Substitutions in a minibinder against restriction endonuclease subunit S

The target is the bacterial restriction endonuclease subunit S.

Target sequence: MNKLKRHNFCLLKDIVTIKKSIEPGSDSYDTEGLPFIRVADYDKNGISKPAKYLSEKFYNENQTLLKNLMPKKNTILFSKDGSIGIAYLLTEDLYGITSGAILHLDIKNKKEILPEYITLVLNSAAVKMQAERDTGGSIIQHWQLTAIENIIIPVVPIAIQREIAELINMSFTLKAESKALLEKAKKLVEDEIEK

Starting binder sequence: SRQEILEEMRDIIDEVLEIIEDDQFDAEEVFELVEQLIAYAEEVGMSKARGLFKQALKVLKARHPPRKPINAFKEENLN

Predicted complex (target, then binder):
């Protein structure tokens, strides 16, 4: 509690714009076409290959709408249904549409809030506690948009946000490097076994 | 035998790869396994693999997160 007295706080709606996507209906799906990303198809670390695609027919009938719904680099995907509270920061433009269970958050003022910082906060235990309070801790979870708009966000000085963003990037780099070194060593051992 | 050591090394590498997928891996367990890999690589004369294991140990120790977070909102979960 005393740590909170030393930080500014704001509501999520004050720092991001929140954009809804669509629920296109099962008749719009196909085995190929425009990728359709559901909550099951992403996590805080990235987007996996989707199981669903929007048909060419649906795309052709809705081109302007769908092009406007494709999220851009620095948009934060944030789940409100199913597995709620999963935040992922896009590092590049997404060619695809997300389900209506996934909100698109865009930072209003990047001089005050870095997207990497807010993504970390949205994935934090503090925000998870707010989600559990707002949904009553139910396993079947629908997080109301008005409750999401009112998520309480701690705002630390921008210099501290930059340090956090650098640590996040370093952590991803070190994980990838440790795995690559071990995989390379494994290949050497496997080749030696085969001799 | 040399072949038995090589097969054990492969199995240990797979175990380490599985454990370190979790960002909150047991550091003591992982460091001991990688040090065993270094020792095995030396025993079987695989100097290139030994070097890679040493580099991996250094990187894995750097992944063991700092004990003191930069800010106050969540000290334990900054990775």
């Amino acid at each position: 509690m005393n740590k909170l007295k030393r930080h500014n706080f704001c509501l999520l709606k004050d720092i991001v714009t929140i954009k809804k996507s669509i629920e296109p209906g099962s008749d719009s799906y196909d085995t190929e076409g425009l990728p359709f990303i559901r909550v099951a198809d992403y996590d805080k670390n990235g987007i996996s290959k989707p199981a669903k695609y929007l048909s060419e027919k649906f795309y052709n009938e809705n081109q302007t709408l769908l092009k406007n719904l494709m999220p851009k680099k620095n948009t934060i995907l944030f789940s409100k249904d199913g597995s709620i509270g999963i935040a992922y920061l896009l590092t590049e433009d997404l060619y695809g549409i997300t389900s209506g269970a996934i909100l698109h958050l865009d930072i209003k003022n990047k001089k005050e809030i870095l997207p990497e910082y807010i993504t970390l906060v949205l994935n934090s235990a503090a925000v998870k506690m707010q989600a559990e309070r707002d949904t009553g801790g139910s396993i079947i979870q629908h997080w109301q948009l008005t409750a999401i708009e009112n998520i309480i966000i701690p705002v630390v000085p921008i210099a501290i946000q930059r340090e956090i963003a650098e640590l996040i990037n370093m952590s991803f780099t070190l994980k990838a490097e440790s795995k690559a070194l071990l995989e390379k060593a494994k290949k050497l051992v496997e080749d030696e076994i085969e001799k | 035998s040399r072949q038995e050591i090589l097969e054990e090394m492969r199995d240990i590498i797979d175990e380490v790869l599985e454990i370190i997928e979790d960002d909150q891996f047991d550091a003591e367990e992982v460091f001991e396994l990688v040090e065993q890999l270094i020792a095995y690589a030396e025993e079987v004369g695989m100097s290139k693999a030994r070097g890679l294991f040493k580099q991996a140990l250094k990187v894995l120790k750097a992944r063991h997160p700092p004990r003191k977070p930069i800010n106050a909102f969540k000290e334990e979960n900054l990775n």

All structures and outcomes here are computed, with each effect judged from a predicted interface and none measured.

Trial 1. Arg10 to Ser and Glu21 to Gln in the binder's first helix, with Lys74 to Tyr in its third, are predicted to be neutral. Ser10 only grazes the target's Glu190 and Ile193, where arginine packed. Gln21 keeps a backbone hydrogen bond to target Lys175 but loses the salt bridges to Lys175 and Lys179. In a shifted pose, Tyr74 reaches target Val121 and Pro154, perhaps offsetting those losses. The starting design remains the baseline, the best design so far, on which each trial is built.

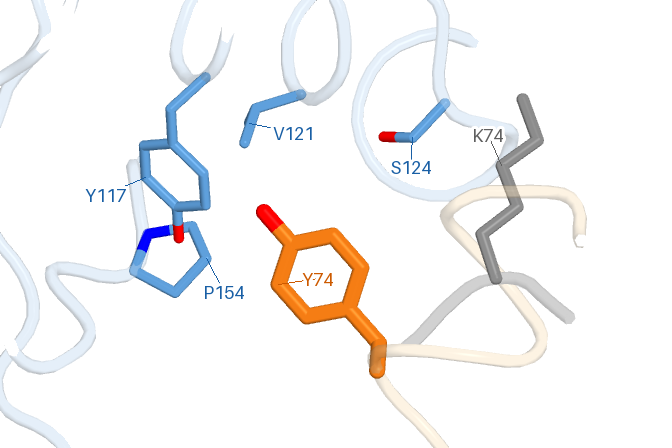
Lys74 to Tyr near target Tyr117, Val121, Ser124 and Pro154, with the old binder laid onto the new pose, the old side chain gray, the new one orange and target residues blue. Throughout, dashed lines are the polar contacts of just the one model drawn; the description keeps to bonds found in a majority of the models.

Trial 2. With Leu17 to Met in the first helix, and Phe53 to Lys and Lys74 to Phe in the third, the modelled interface deteriorates sharply. Phe53 packed against the target's Leu182 and Ala185, whereas Lys53 makes no lasting contact. Met17 retains target Leu182 and Glu183 but loses Lys179. The pose shifts, and Phe74 gains target Val121, Ser124, Ala126 and Pro154. Putting a charge at a hydrophobic contact is a plausible cause, though it is not tested alone. The set is discarded.

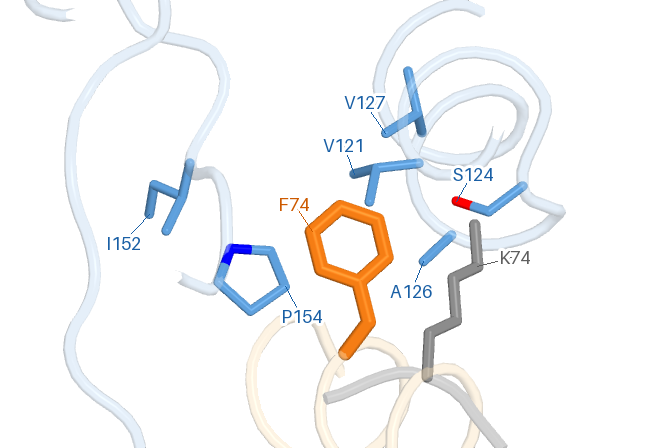
Lys74 to Phe near target Val121, Ser124, Ala126 and Pro154, with the old binder laid onto the new pose.

Trial 3. Ile13 to Thr and Asp14 to Asn, both in the first helix, leave the modelled interface about as good as the baseline. Thr13 packs against the target's Leu182 and Lys186, as isoleucine did, and Asn14 replaces the salt bridge to Lys186 with a hydrogen bond. Each new side chain resembles the old in shape, which may be enough here. Neither is kept.

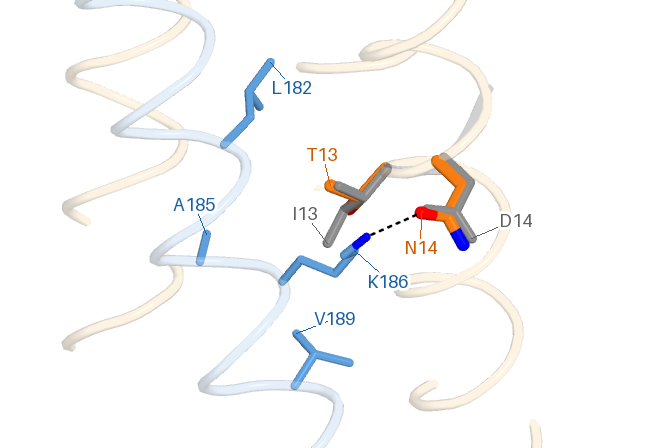
Ile13 to Thr and Asp14 to Asn beside target Leu182, Ala185, Lys186 and Val189.

Trial 4. Phe53 to Met and Phe73 to Met, in the third helix, are neither favored nor disfavored by the calculation. Met53 holds the target's Ala185 but gives up Leu182, and residue 73 has no stable contact before or after. As the pose shifts, binder Ile13 also reaches Ala185. Position 53 apparently can do without a ring when it stays hydrophobic. The baseline stands.

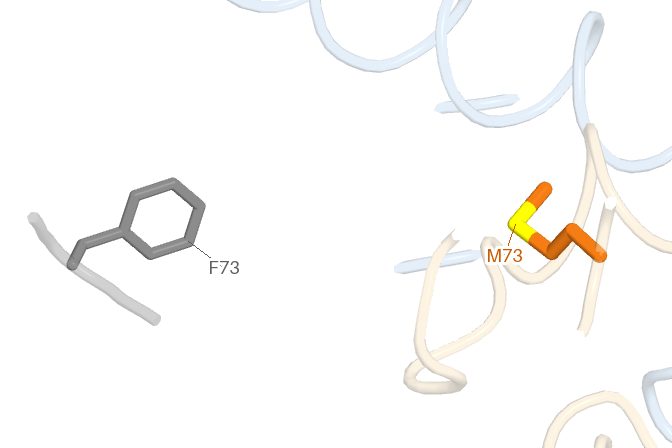
Phe73 to Met, with the old binder laid onto the new pose and no target residue near enough to draw.

Trial 5. Arg2 to His and Arg10 to Lys in the first helix, with Asn79 to Tyr at the C terminus, have a neutral predicted effect. His2 loses the salt bridge to the target's Glu192, while Lys10 preserves packing on Glu190 and Ile193. Unlike the asparagine, Tyr79 packs against target Phe9, Ala126, Ile152 and Pro154 and hydrogen bonds to the Ile152 backbone. These added contacts bring no net gain, and the substitutions are dropped.

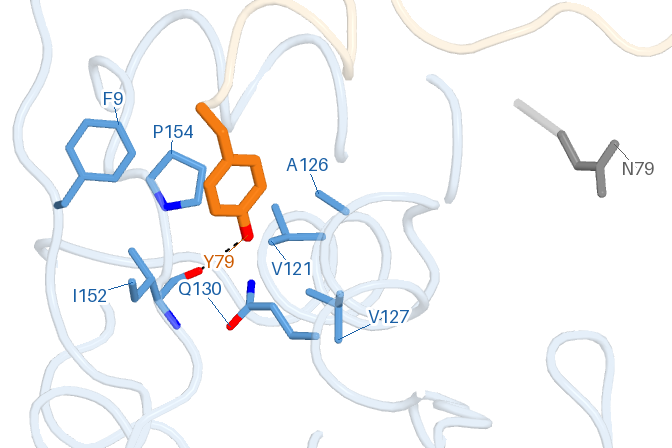
Asn79 to Tyr near target Phe9, Ala126, Ile152 and Pro154, with the old binder laid onto the new pose.

Trial 6. Arg10 to Tyr and Glu21 to Asp in the first helix, plus Ala72 to Ile in the third, make little difference to the calculation. The pose shifts, and Tyr10 lies against the target's Lys186 and Glu190, leaving Ile193. The shorter Asp21 keeps its salt bridge to target Lys179 but not to Lys175. Ile72 merely brushes target Phe9 and Tyr117, probably too lightly to matter. None is retained.

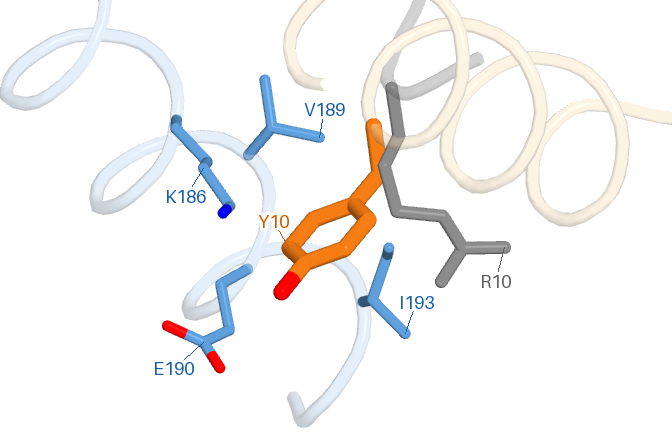
Arg10 to Tyr beside target Lys186, Val189, Glu190 and Ile193.

Trial 7. Arg2 to Asp and Gln3 to Thr, at the start of the first helix, are predicted to be neutral. The pose shifts, and both the salt bridge from Arg2 to the target's Glu192 and the faint contact from Gln3 to Ile193 disappear. That even a charge reversal is tolerated suggests this salt bridge contributes little. The baseline is unchanged.

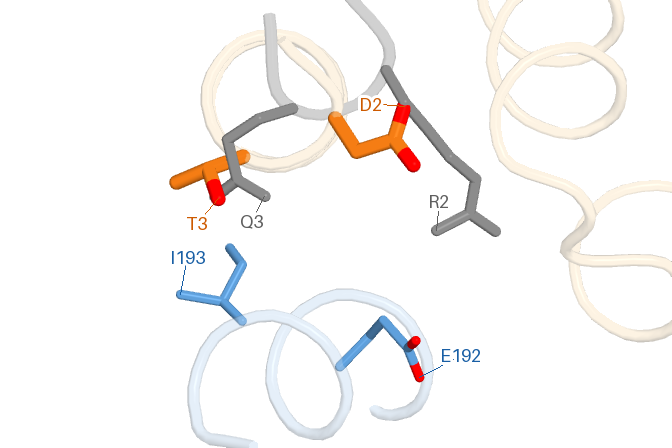
Arg2 to Asp and Gln3 to Thr near target Glu192 and Ile193.

Trial 8. After Arg2 to Phe in the first helix and Leu78 to Met in the C-terminal loop, the modelled interface holds level. Phe2 still packs against the target's Glu192 but cannot pair with its charge, another sign that the salt bridge is dispensable. Neither side chain at binder position 78 engages the target consistently. Both substitutions are set aside.

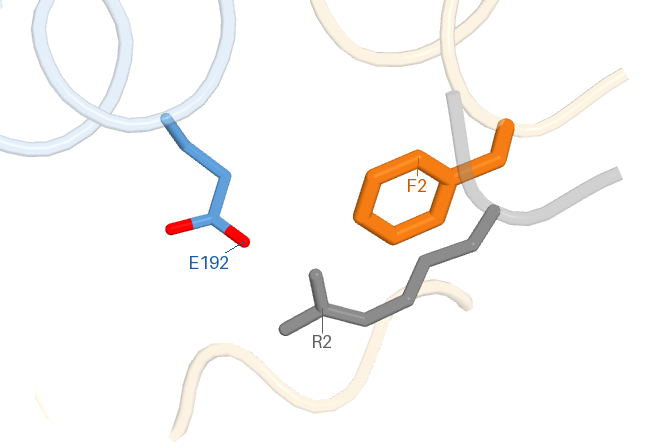
Arg2 to Phe beside target Glu192.

Trial 9. Gly51 to Ser, Ala62 to Glu and Glu75 to Arg, all in the third helix, come out neutral in the calculation. Glu62 packs against the target's Leu174 as alanine did, presumably through the nonpolar part of its side chain. Residue 51 stays out of contact, and Arg75 loses only a glancing approach to target Lys3. Nothing is carried forward.

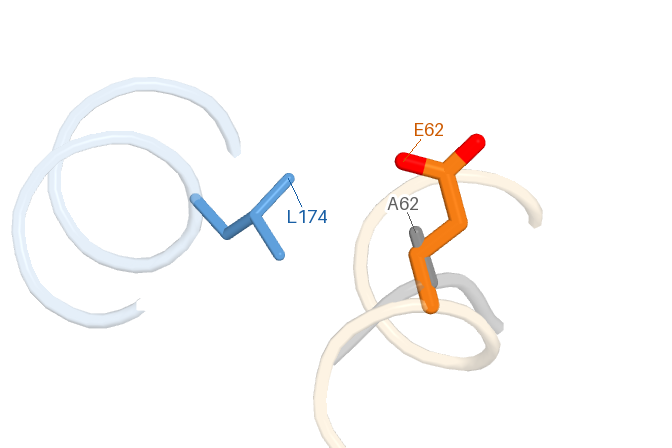
Ala62 to Glu beside target Leu174.

Trial 10. Glu42 to Gly in the second helix, with Arg63 to His and Lys74 to Arg in the third, yields no clear predicted change. Arg63 packed against the target's Leu174 and Lys175 and hydrogen bonded to Ser178. In a shifted pose, His63 packs against Ser171 and Leu174 and bonds to Ser171, apparently an even trade. Residue 42 remains off the interface, and Arg74 just skims target Ala126. The baseline stays.

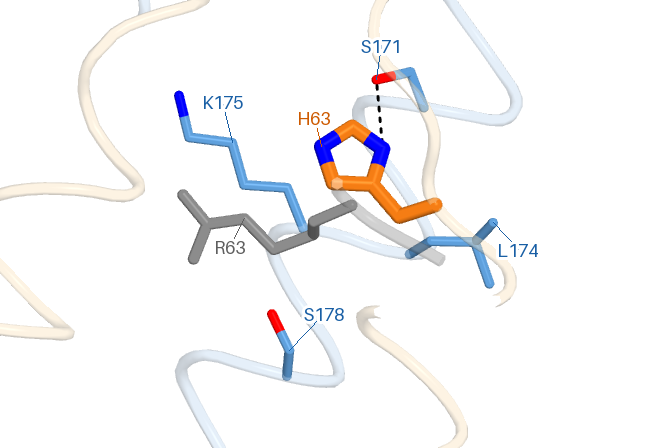
Arg63 to His among target Ser171, Leu174, Lys175 and Ser178.

Trial 11. Phe53 to Leu, Arg63 to His and Glu75 to Arg, along the third helix, are together predicted to be neutral. Like methionine earlier, Leu53 keeps the target's Ala185 and loses Leu182, so losing that Leu182 contact is unlikely to explain trial 2 by itself. His63 hydrogen bonds to both the side chain and backbone of target Ser171, and Arg75 has no lasting partner. These are not kept.

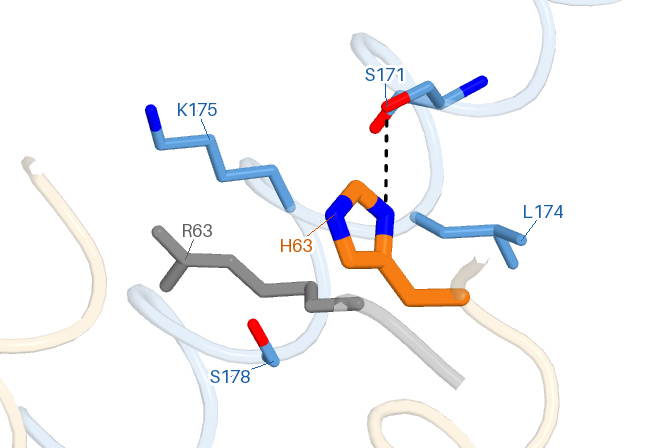
Arg63 to His with target Ser171, Leu174, Lys175 and Ser178.

Trial 12. Glu21 to Asp in the first helix and Lys74 to Gln in the third neither improve nor worsen the modelled interface. Asp21 again keeps the salt bridge to the target's Lys179 and the backbone hydrogen bond to Lys175. Its lost salt bridge to Lys175 seems to cost little, since Gln74, like the lysine, has no contact that could compensate. The baseline stands.

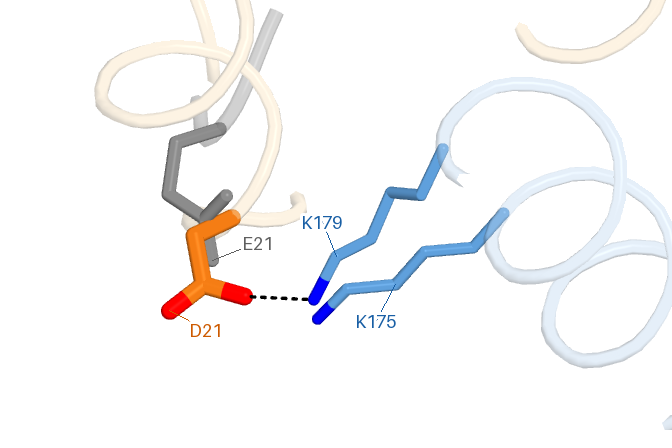
Glu21 to Asp near target Lys175 and Lys179.

Trial 13. With Ser47 to Pro, Arg63 to Tyr and Pro66 to Ile in the third helix, the modelled interface improves. Tyr63 gives up the hydrogen bond to the target's Ser178 but packs across Ser171, Leu174 and Lys175. Ile66 meets target Leu167, Met170 and Ser171, where proline had no stable contact. Residue 47 stays clear of the target. Binder Arg67 and Pro69 now reach target Ser171 and Leu167, respectively, while binder Asp23 trades target Lys175 for Lys44. Longer hydrophobic coverage probably helps, and removing a proline may steady the helix, but no substitution is isolated. All three enter the new baseline.

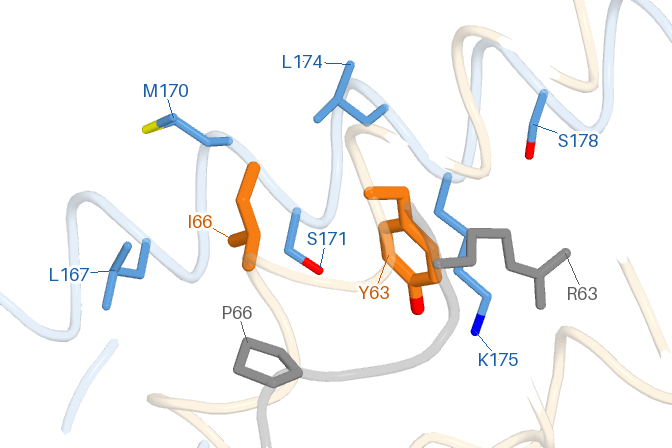
Arg63 to Tyr and Pro66 to Ile along target Leu167, Met170, Ser171, Leu174, Lys175 and Ser178.

Trial 14. Arg10 to His in the first helix and Ala56 to Ser in the third are predicted to be neutral against this baseline. His10 exchanges the target's Ile193 for Lys186 and hydrogen bonds to Glu190. Ser56 sits against target Leu181 and Leu182 just as alanine did, so small size may matter more here than polarity. Neither is adopted.

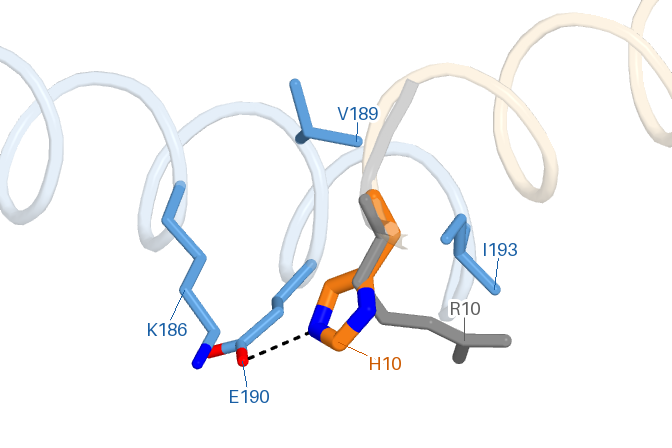
Arg10 to His beside target Lys186, Val189, Glu190 and Ile193.

Trial 15. Gln3 to Arg in the first helix and Arg67 to Gln in the third are favored by the calculation. Both preserve existing hydrogen bonds, residue 3 to the backbone of the target's Ile193 and residue 67 to Ser171. Elsewhere, binder Asp23 regains its salt bridge to target Lys175, and Glu21 swaps its own for a backbone hydrogen bond. Asp23 also regained that bridge in the neutral trial 14, so the contacts do not readily explain the gain. Both substitutions join the baseline.

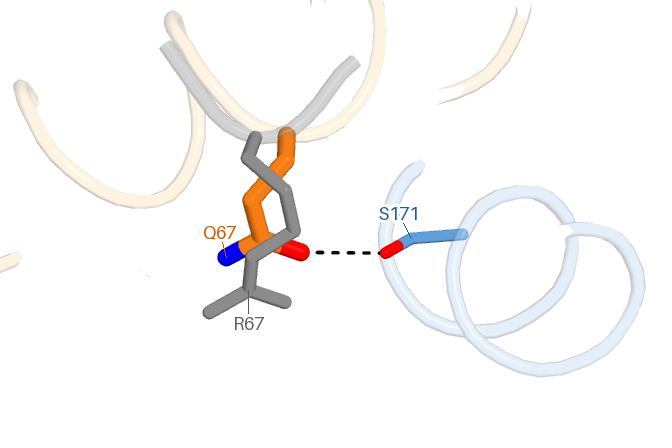
Arg67 to Gln beside target Ser171.

Trial 16. Glu21 to Lys in the first helix and Lys48 to Glu in the third leave the prediction essentially unchanged. Glu21 formed a salt bridge with the target's Lys179 and hydrogen bonds with Asn45 and Lys175, but lay near the like-charged Asp43. Lys21 sheds attractions and repulsion alike, which may roughly cancel. Glu48 packs against target Leu188, which the lysine only grazed. The pair is not kept.

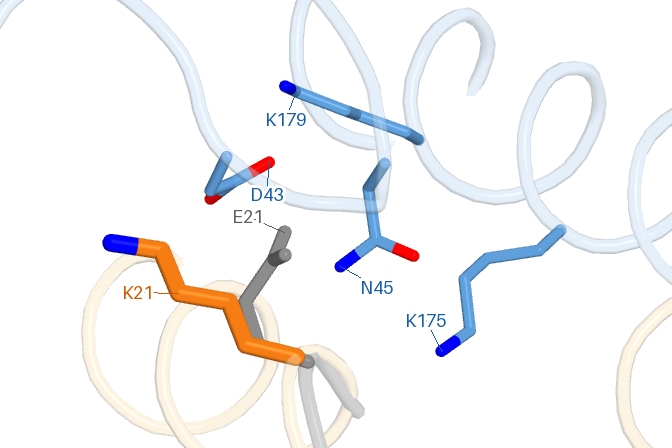
Glu21 to Lys near target Asp43, Asn45, Lys175 and Lys179.

Trial 17. Pro69 to Val and Phe73 to Thr, late in the third helix, are predicted to be deleterious. Phe73, out of contact in the starting design, now rests against the target's Tyr117, Leu120, Val156, Ile160 and Ile164. The smaller, polar Thr73 keeps only Leu120 of these and picks up target Met1 and Leu4. Val69 loosens the contact with target Leu167. Uncovering the hydrophobic patch is a likely cause, though either substitution may contribute. The baseline is retained.

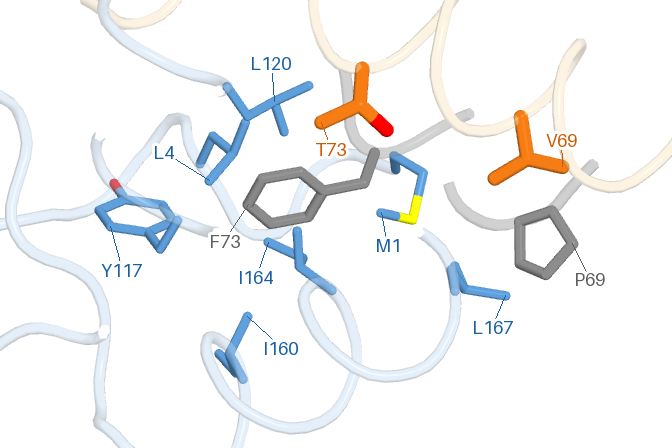
Phe73 to Thr and Pro69 to Val near target Met1, Leu4, Tyr117, Leu120, Ile160, Ile164 and Leu167.

Trial 18. Asp14 to Asn and Glu21 to Lys, in the first helix, are neutral in the calculation. Asn14 again substitutes a hydrogen bond for the salt bridge to the target's Lys186. Lys21 loses the glutamate's polar contacts and only brushes target Lys44, Asn45 and Lys175. Neither acidic side chain appears essential, and the baseline stays.

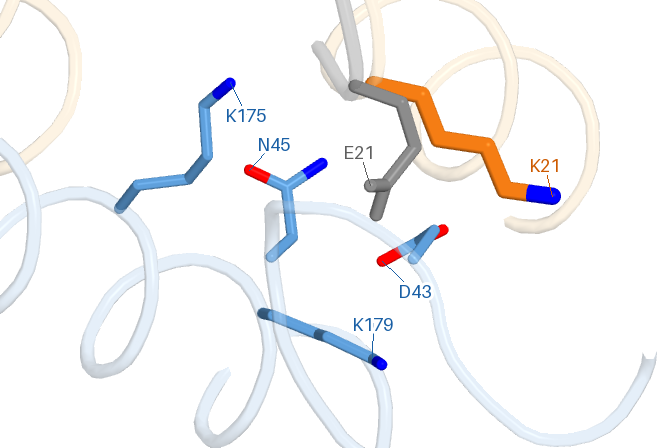
Glu21 to Lys with target Asp43, Asn45, Lys175 and Lys179.

The best design overall is that of trial 15, carrying Gln3 to Arg, Ser47 to Pro, Arg63 to Tyr, Pro66 to Ile and Arg67 to Gln. Its interface is confidently predicted and is modelled as far better than the starting one.

Final binder sequence: SRREILEEMRDIIDEVLEIIEDDQFDAEEVFELVEQLIAYAEEVGMPKARGLFKQALKVLKAYHPIQKPINAFKEENLN

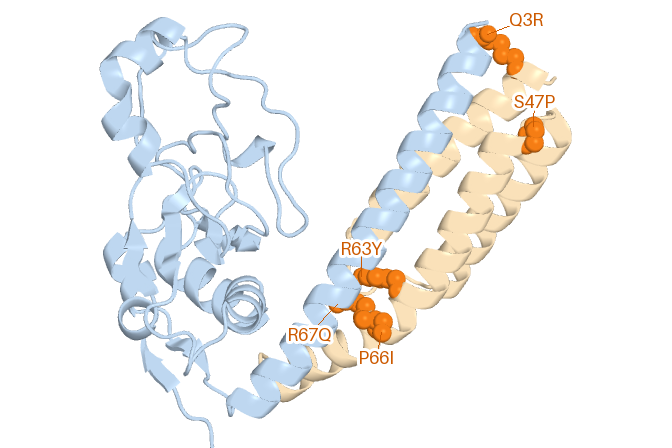
The final complex, with the target pale blue, the binder pale orange and side chains that differ from the start as orange spheres.

The predictions favor a binder that covers the target's helical surface from Ile160 to Ile193 with mostly hydrophobic side chains. The binder's Leu6, Met9, Ile13, Leu17 and Met46 cover the stretch around target Leu182 to Ile193, while Leu52, Phe53, Ala56 and Val59 follow it from Ala185 back to Leu174. Position 53 accepts Phe, Met or Leu, and position 56 accepts the small Ala or Ser.

Further along, the favored design has an aromatic residue at 63, a branched hydrophobic one at 66 and a hydrogen bond from 67 to target Ser171. Binder Pro69, Ile70 and Phe73 extend the packing to the patch around target Leu120, Ile164 and Leu167. The salt bridges from binder positions 2, 14 and 21 appear replaceable, and position 10 tolerates varied side chains. The changes to avoid, each inferred from a combined trial, are a charge at 53 and a small polar residue at 73 once that patch is engaged.